The target is a winged helix-turn-helix domain-containing protein from Chitinophagaceae.

Target sequence: MEEIITTYKPLDAVTFRQAAIEILKAAGKQMHYTEITKEAIKEGYWRPQDEEFIKQHMYQAIKADLRKKRYGSVFVEVAPGTYEINRLVVKE

Starting minibinder sequence: SEELLDEISDDDMEYLNNLAVAKIAKLAGGKFAISKDEYSKAELKKIRKKLLKRKDKLEKYRENARRFANIFFQPRLSDEEIDKGIDEVLNQ

Predicted structure:
């Protein structure tokens, strides 16, 4: 059943929220959402030509998590537009 | 005005767009993770009803969902495959 392997790679997707989590975890430091976006493109999550759309929705996804989950969000806003991983929620 | 209390928020619209991407990925045999702490079935049903009441919001959903899908899947998936997943979000 080789389909599972190929299907997972080319057609698997992550949300903007999940990409932000992975990038912040790998960076191990706070990042502005525009930096998170550029790193996501560099890592191959999305195409460079889509950067402005990705920036907008990266920000929206992080803010939505903070609004819905408050203290339980996987993110901490350390300055306007700048985020880090909430170490009390997300384990290494 | 009190009619604004029944409008779909930007956060709700973003969730529906993510759900559309998830439906598209599933139809294509891939995977797409959405947070387990997201919307309940009841919340989603309410949001879908609000969306279907407003032509302008429905059109906005379809436009945004297609832009999301294009970011994630074009050119790998046909317009028909994408549209099917976008429409499945509206069916319950």
């Amino acid at each position: 059943m080789e389909e599972i392997i190929t299907t997972y790679k080319p057609l698997d997707a992550v949300t903007f929220r999940q990409a932000a989590i992975e990038i912040l975890k790998a960076a191990g430091k706070q990042m502005h959402y525009t930096e998170i976006t550029k790193e996501a493109i560099k890592e191959g999550y999305w195409r460079p030509q889509d950067e402005e759309f990705i920036k907008q929705h990266m920000y929206q996804a992080i803010k939505a998590d903070l609004r819905k989950k408050r203290y339980g969000s996987v993110f901490v806003e350390v300055a306007p537009g700048t985020y880090e991983i909430n170490r009390l929620v997300v384990k290494e | 005005s009190e009619e604004l209390l029944d409008e779909i928020s930007d956060d709700d619209m973003e969730y529906l767009n993510n759900l559309a991407v998830a439906k598209i990925a599933k139809l294509a045999g891939g995977k797409f993770a959405i947070s387990k702490d997201e919307y309940s079935k009841a919340e989603l049903k309410k949001i879908r009803k609000k969306l279907l009441k407003r032509k302008d919001k429905l059109e906005k959903y379809r436009e945004n969902a297609r832009r999301f899908a294009n970011i994630f899947f074009q050119p790998r998936l046909s317009d028909e495959e994408i549209d099917k997943g976008i429409d499945e979000v509206l069916n319950q």

All structures and outcomes described here are computed predictions, unconfirmed by experiment.

The predicted affinity of the E7D/N18Q variant falls behind that of the starting design, which remains the running best. Binder N18, in helix 2, originally rests against target T15, whereas binder E7, in helix 1, has no stable partner. The longer glutamine may fit poorly there, but the variant cannot be placed reliably on the target, so the cause is uncertain.

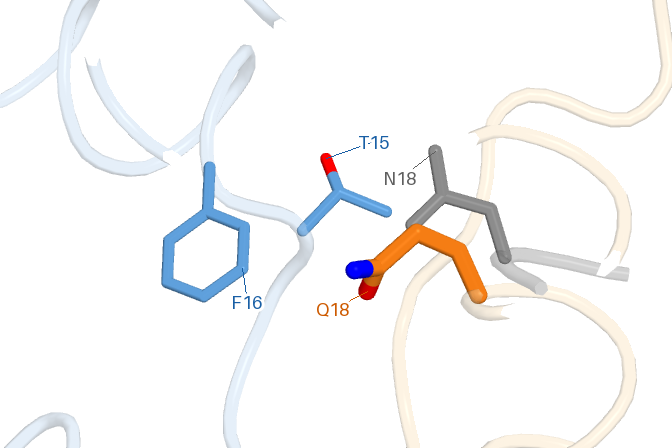
Binder substitution N18Q beside target T15 and F16, with the old side chain in gray, the new in orange and the target residues in blue. Here and below, any dashes link polar atoms that lie close in one sampled model; the text goes by what most predictions agree on, which may be fewer bonds.

For I71F with R76K, the computed verdict is greatly improved binding, and both are carried forward. In helix 4, binder I71 lies against target W46, D50 and F53; phenylalanine keeps these partners and also reaches F16 and I54. Its ring plausibly fills this largely aromatic patch more completely, although its effect is not isolated. Binder loop position 76 loses a marginal contact with target L11, and binder K31 loses a backbone hydrogen bond to target A13.

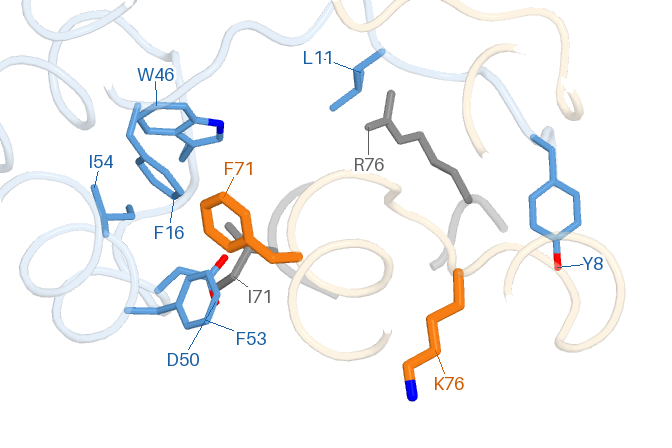
Binder substitutions I71F and R76K with target L11, F16, W46, D50, F53 and I54.

Relative to the running best, A33S/F68L is expected to bind far worse and is discarded. Binder A33, in a loop, only grazes target A13 and T15, while binder F68, in helix 4, nestles against target F16, F53 and H57. Loss of the ring is the likelier cause, but no dependable model of the complex emerges to support this.

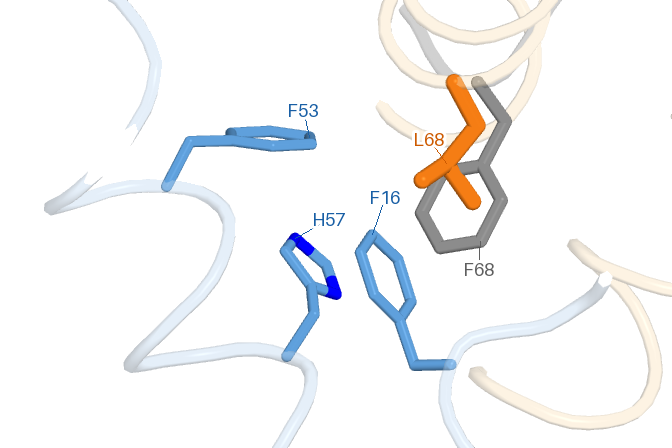
Binder substitution F68L with target F16, F53 and H57.

The modelled affinity of the E7D/E38D variant comes out ahead, making it the running best. Binder position 7 still has no stable partner. In a binder loop, E38 leans on target K68, whereas D38 forms a backbone hydrogen bond with it and a salt bridge with target K69. These polar contacts may explain the gain, even though the acid stays near the like charge of target D65 and binder Y39 loses contact with target K68.

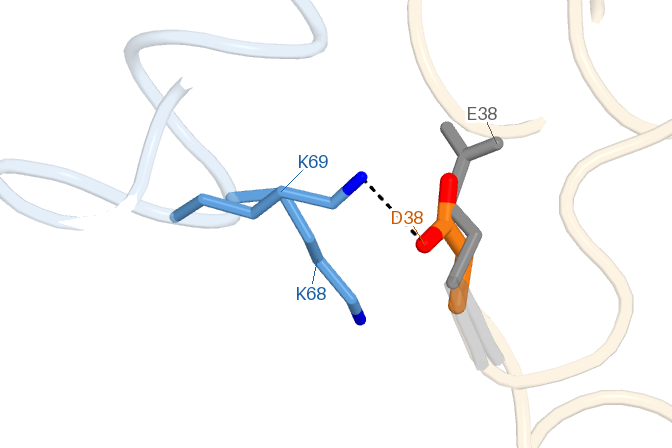
Binder substitution E38D with target K68 and K69.

With A25W and A28Q, predicted binding worsens sharply, and neither is kept. Neither helix 2 alanine engages the target consistently; afterwards, W25 just brushes target L11 and binder Q28 remains unengaged. The binder shifts, however, so that its D10 loses a backbone hydrogen bond to target Q60 and its F32 leaves target V14 and T15. The added bulk may disturb how the binder seats itself.

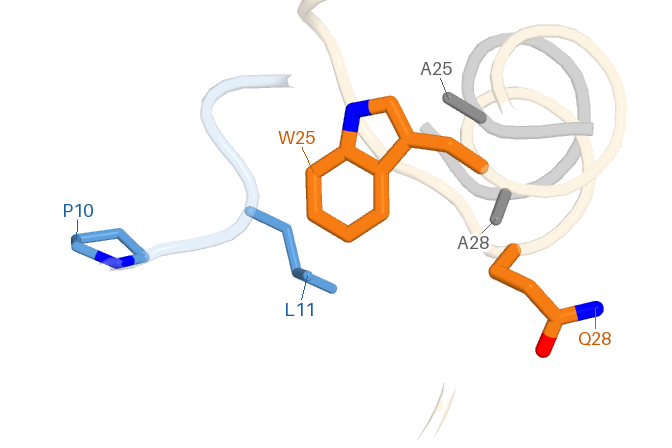
Binder substitutions A25W and A28Q with target P10 and L11.

Compared with the running best, E14L/P75E is predicted to bind better, and both are retained. Binder E14, in helix 2, hydrogen-bonds to target H57 and lies against H57 and Q60. Leucine gives up that bond and settles on target Q60 and A61, suggesting that this helical surface suits a nonpolar side chain. Binder loop position 75 loses a faint contact with target Y8. Binder K31 also gains contact with target D12, while binder D11 loses a hydrogen bond to target Q60.

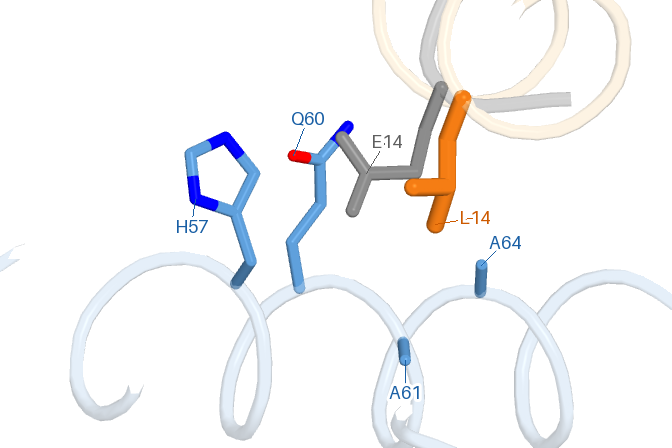
Binder substitution E14L with target H57, Q60, A61 and A64.

In computed affinity, the F32L/F71W variant falls far behind the running best and is dropped. Binder F32, in a loop, covers target A13, V14 and T15, and binder F71 occupies the patch around target W46. Leucine may cover too little, or tryptophan may be too large, but the variant has no reliable bound position from which to judge.

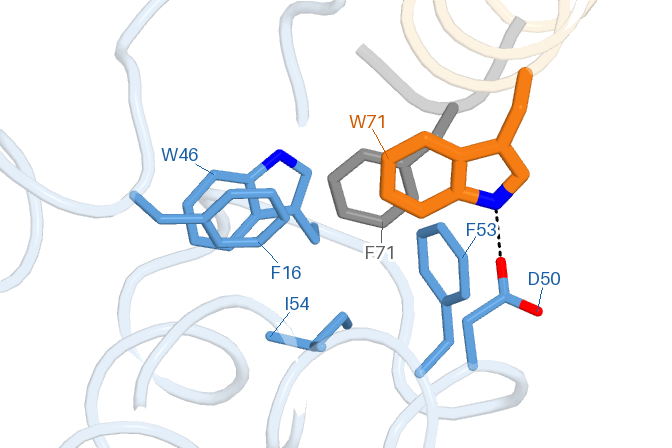
Binder substitution F71W with target F16, W46, D50, F53 and I54.

For G29N with S35E, modelled binding holds steady, so the running best stands. Binder loop position 29 has no stable partner in either form. Binder S35, also in a loop, scarcely reaches target R17 and K69, whereas glutamate forms salt bridges with both and lies along R17. These contacts bring no evident benefit, perhaps because exposed ion pairs barely repay the cost of shedding water.

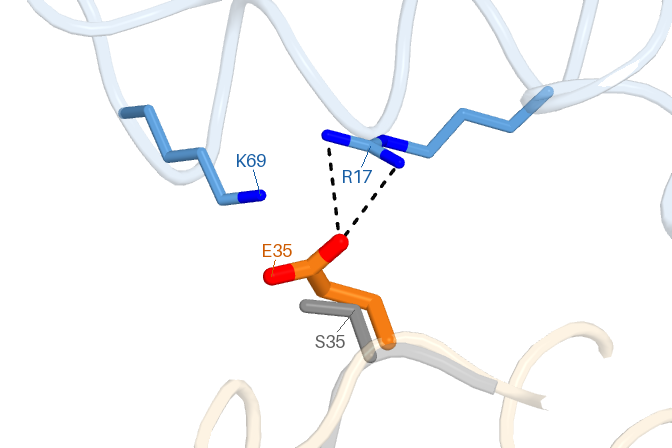
Binder substitution S35E with target R17 and K69.

Against the running best, G30Y/K31H is expected to bind worse and is set aside. By this stage the backbone of binder K31 hydrogen-bonds to that of target L11 and A13, and the lysine rests on target D12. Histidine keeps only a glancing contact with target A13, and binder Y30 loses the glycine's light touch on target L11 and D12. The pairing of the two loops appears disrupted, and binder D38 also loses its backbone hydrogen bond to target K68.

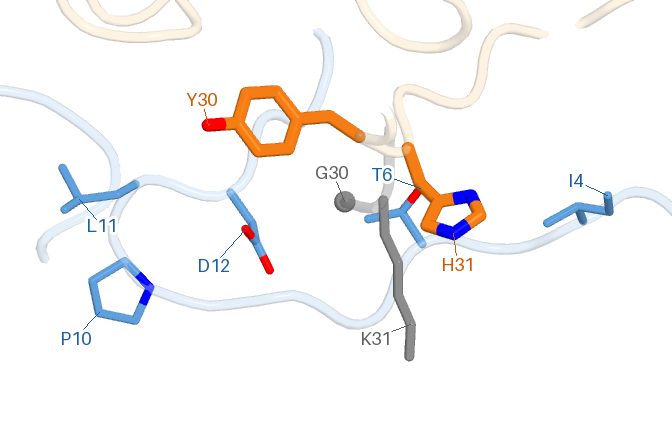
Binder substitutions G30Y and K31H with target P10, L11 and D12.

The predicted affinity of the L14A/K31R variant trails that of the running best, which is unchanged. Binder R31 preserves the backbone pairing and adds a salt bridge and a backbone hydrogen bond to target D12. However, binder A14 loses target A61 and hardly reaches Q60, and binder F68 parts from target F16. The lost packing seems to outweigh the polar gains.

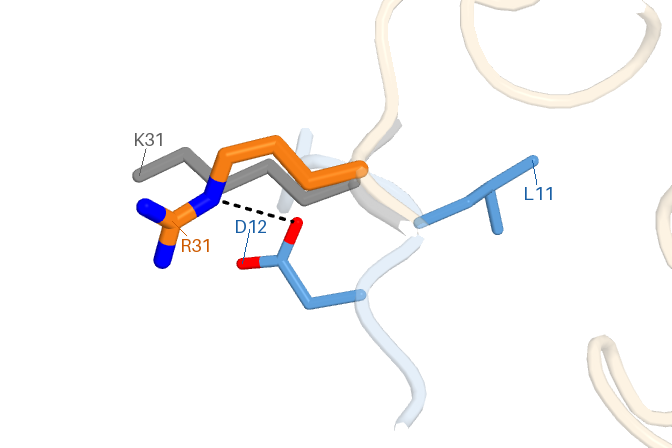
Binder substitution K31R with target L11 and D12.

The computed verdict on D11Y with L14A is much weaker binding, and the pair is rejected. Binder D11, in helix 2, sits on target A64 and forms a salt bridge with target R67. Tyrosine spreads over target A64, D65, K68 and K69 but forfeits that bridge, while binder A14 has no lasting contact. Binder D12 gains a salt bridge to target K68, yet binder D10 and D38 lose their backbone hydrogen bonds to the target. The new contacts apparently do not replace those surrendered.

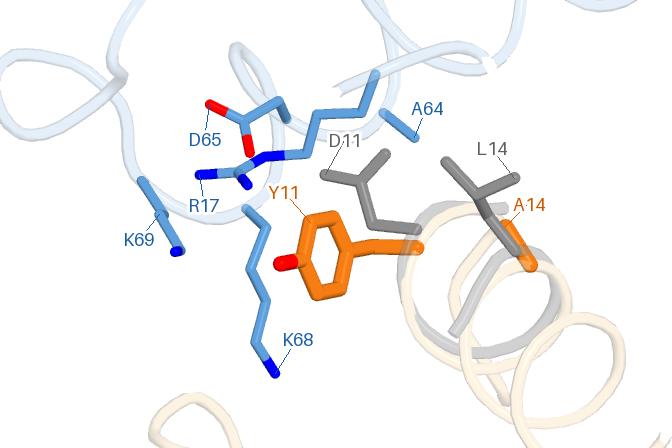
Binder substitutions D11Y and L14A with target A64, D65, K68 and K69, the old binder being superimposed on the new pose.

Relative to the running best, F32M/F72Y is predicted to bind worse and is not adopted. Binder M32 keeps target A13 and T15 but loses V14. In helix 4, binder F72 contacts target A13, T15, F16 and W46; tyrosine exchanges T15 and F16 for V14, to whose backbone it hydrogen-bonds. Satisfying the hydroxyl may draw the ring away from target F16, though either substitution could be responsible.

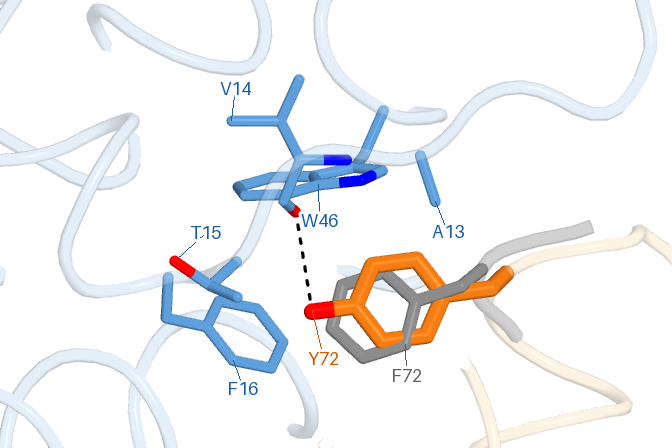
Binder substitution F72Y with target A13, V14, T15, F16 and W46.

The modelled affinity of the I34S/F68H variant comes out far behind, and the running best stays. Binder loop position 34 loses a slight contact with target T15. Binder H68 keeps target F53 and H57, hydrogen-bonding to the latter, but loses target F16. The binder also moves, giving up backbone hydrogen bonds from its K31 to target L11 and from its D38 to target K68. Together with the F68L variant, this suggests that binder position 68 prefers a large nonpolar ring.

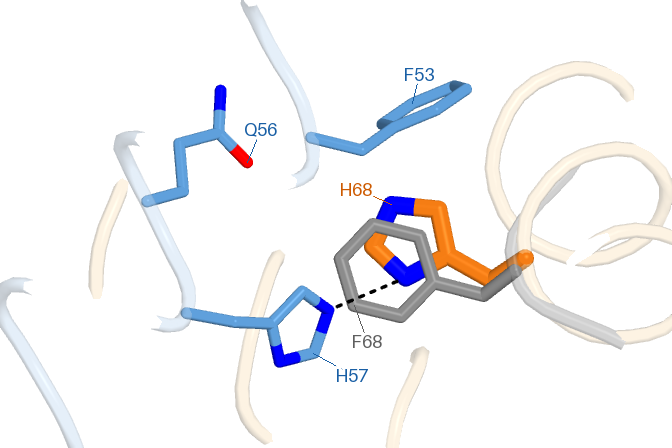
Binder substitution F68H with target F53, Q56 and H57, the old binder being superimposed on the new pose.

With F32G and F71I, predicted binding worsens, and neither is carried forward. Glycine removes the binder side chain that covers target A13, V14 and T15, and isoleucine retains only target D50 and F53. Binder F72 also loses target A13. Thinner packing at both substituted sites plausibly explains the decline.

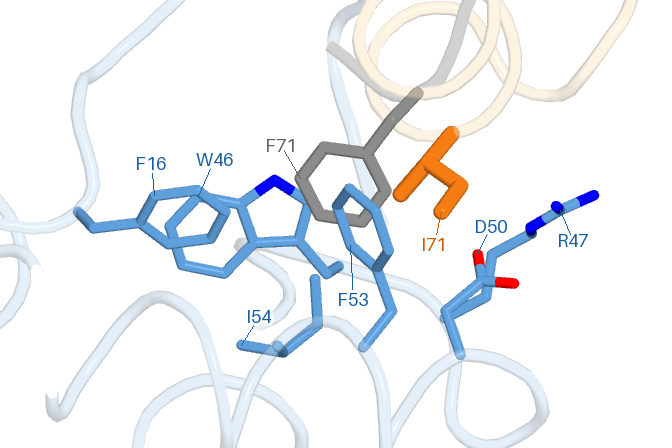
Binder substitution F71I with target F16, W46, R47, D50, F53 and I54.

Compared with the running best, A33E/F71I is expected to bind about equally and does not replace it. Binder position 33 only skims target T15 in either form. Binder I71 loses target F16 and I54 but here keeps W46, while binder F73 gains target D12 and A13, which may compensate. The result cautions against crediting the earlier large gain to I71F alone.

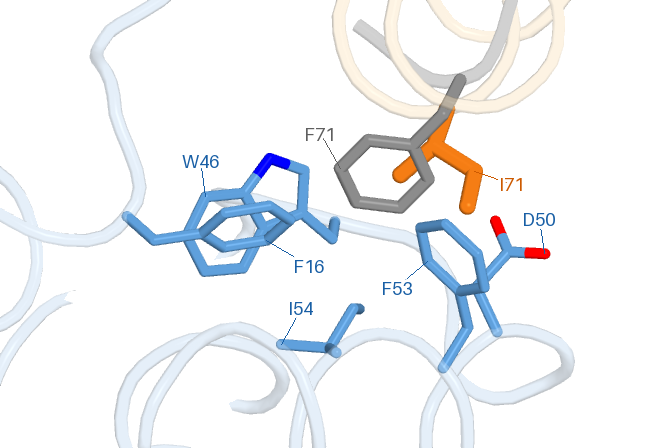
Binder substitution F71I with target F16, W46, D50, F53 and I54.

The computed affinity of the D10L/K76R variant comes out even with that of the running best, which is retained. Binder position 10, in helix 2, keeps its backbone hydrogen bond to target Q60, an interaction that need not depend on the side chain. Binder K76 by now rests on target L11, and arginine, similarly long and basic, does the same.

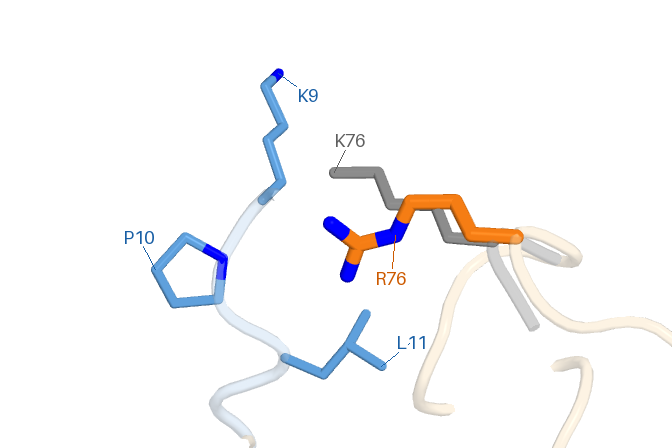
Binder substitution K76R with target K9, P10 and L11.

The best design overall carries E7D, E14L, E38D, I71F, P75E and R76K. It is predicted to bind far better than the starting design, and its interface is modelled with confidence.

Final sequence: SEELLDDISDDDMLYLNNLAVAKIAKLAGGKFAISKDDYSKAELKKIRKKLLKRKDKLEKYRENARRFANFFFQEKLSDEEIDKGIDEVLNQ

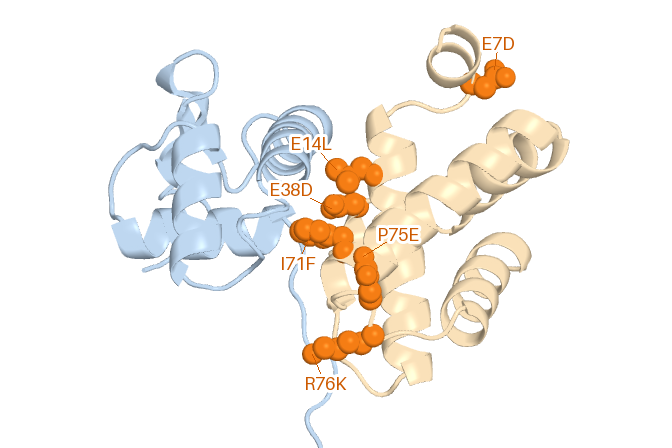
The final complex, with the target in pale blue, the binder in pale orange and the side chains that differ from the start as orange spheres.

The predictions favor a binder that presents phenylalanines at positions 68, 71 and 72 to the surface around target F16, W46 and F53, although isoleucine can serve at 71 in some contexts. Along the target loop from L11 to T15, they favor binder F32 and the backbone pairing made by binder K31. Along the target helix from Q60 to K69, they favor a binder with leucine at 14 and acids at 11, 38 and 43, which pair with target R67, K69 and K68, respectively.

Because the substitutions come in pairs, these preferences remain inferences. With that reservation, the predictions disfavor smaller or more polar residues at binder position 68, replacement of binder F32, alanine at 14, and added bulk at 25, 28 or 30. They also give little reason to add a salt bridge or hydrogen bond at the expense of existing nonpolar packing.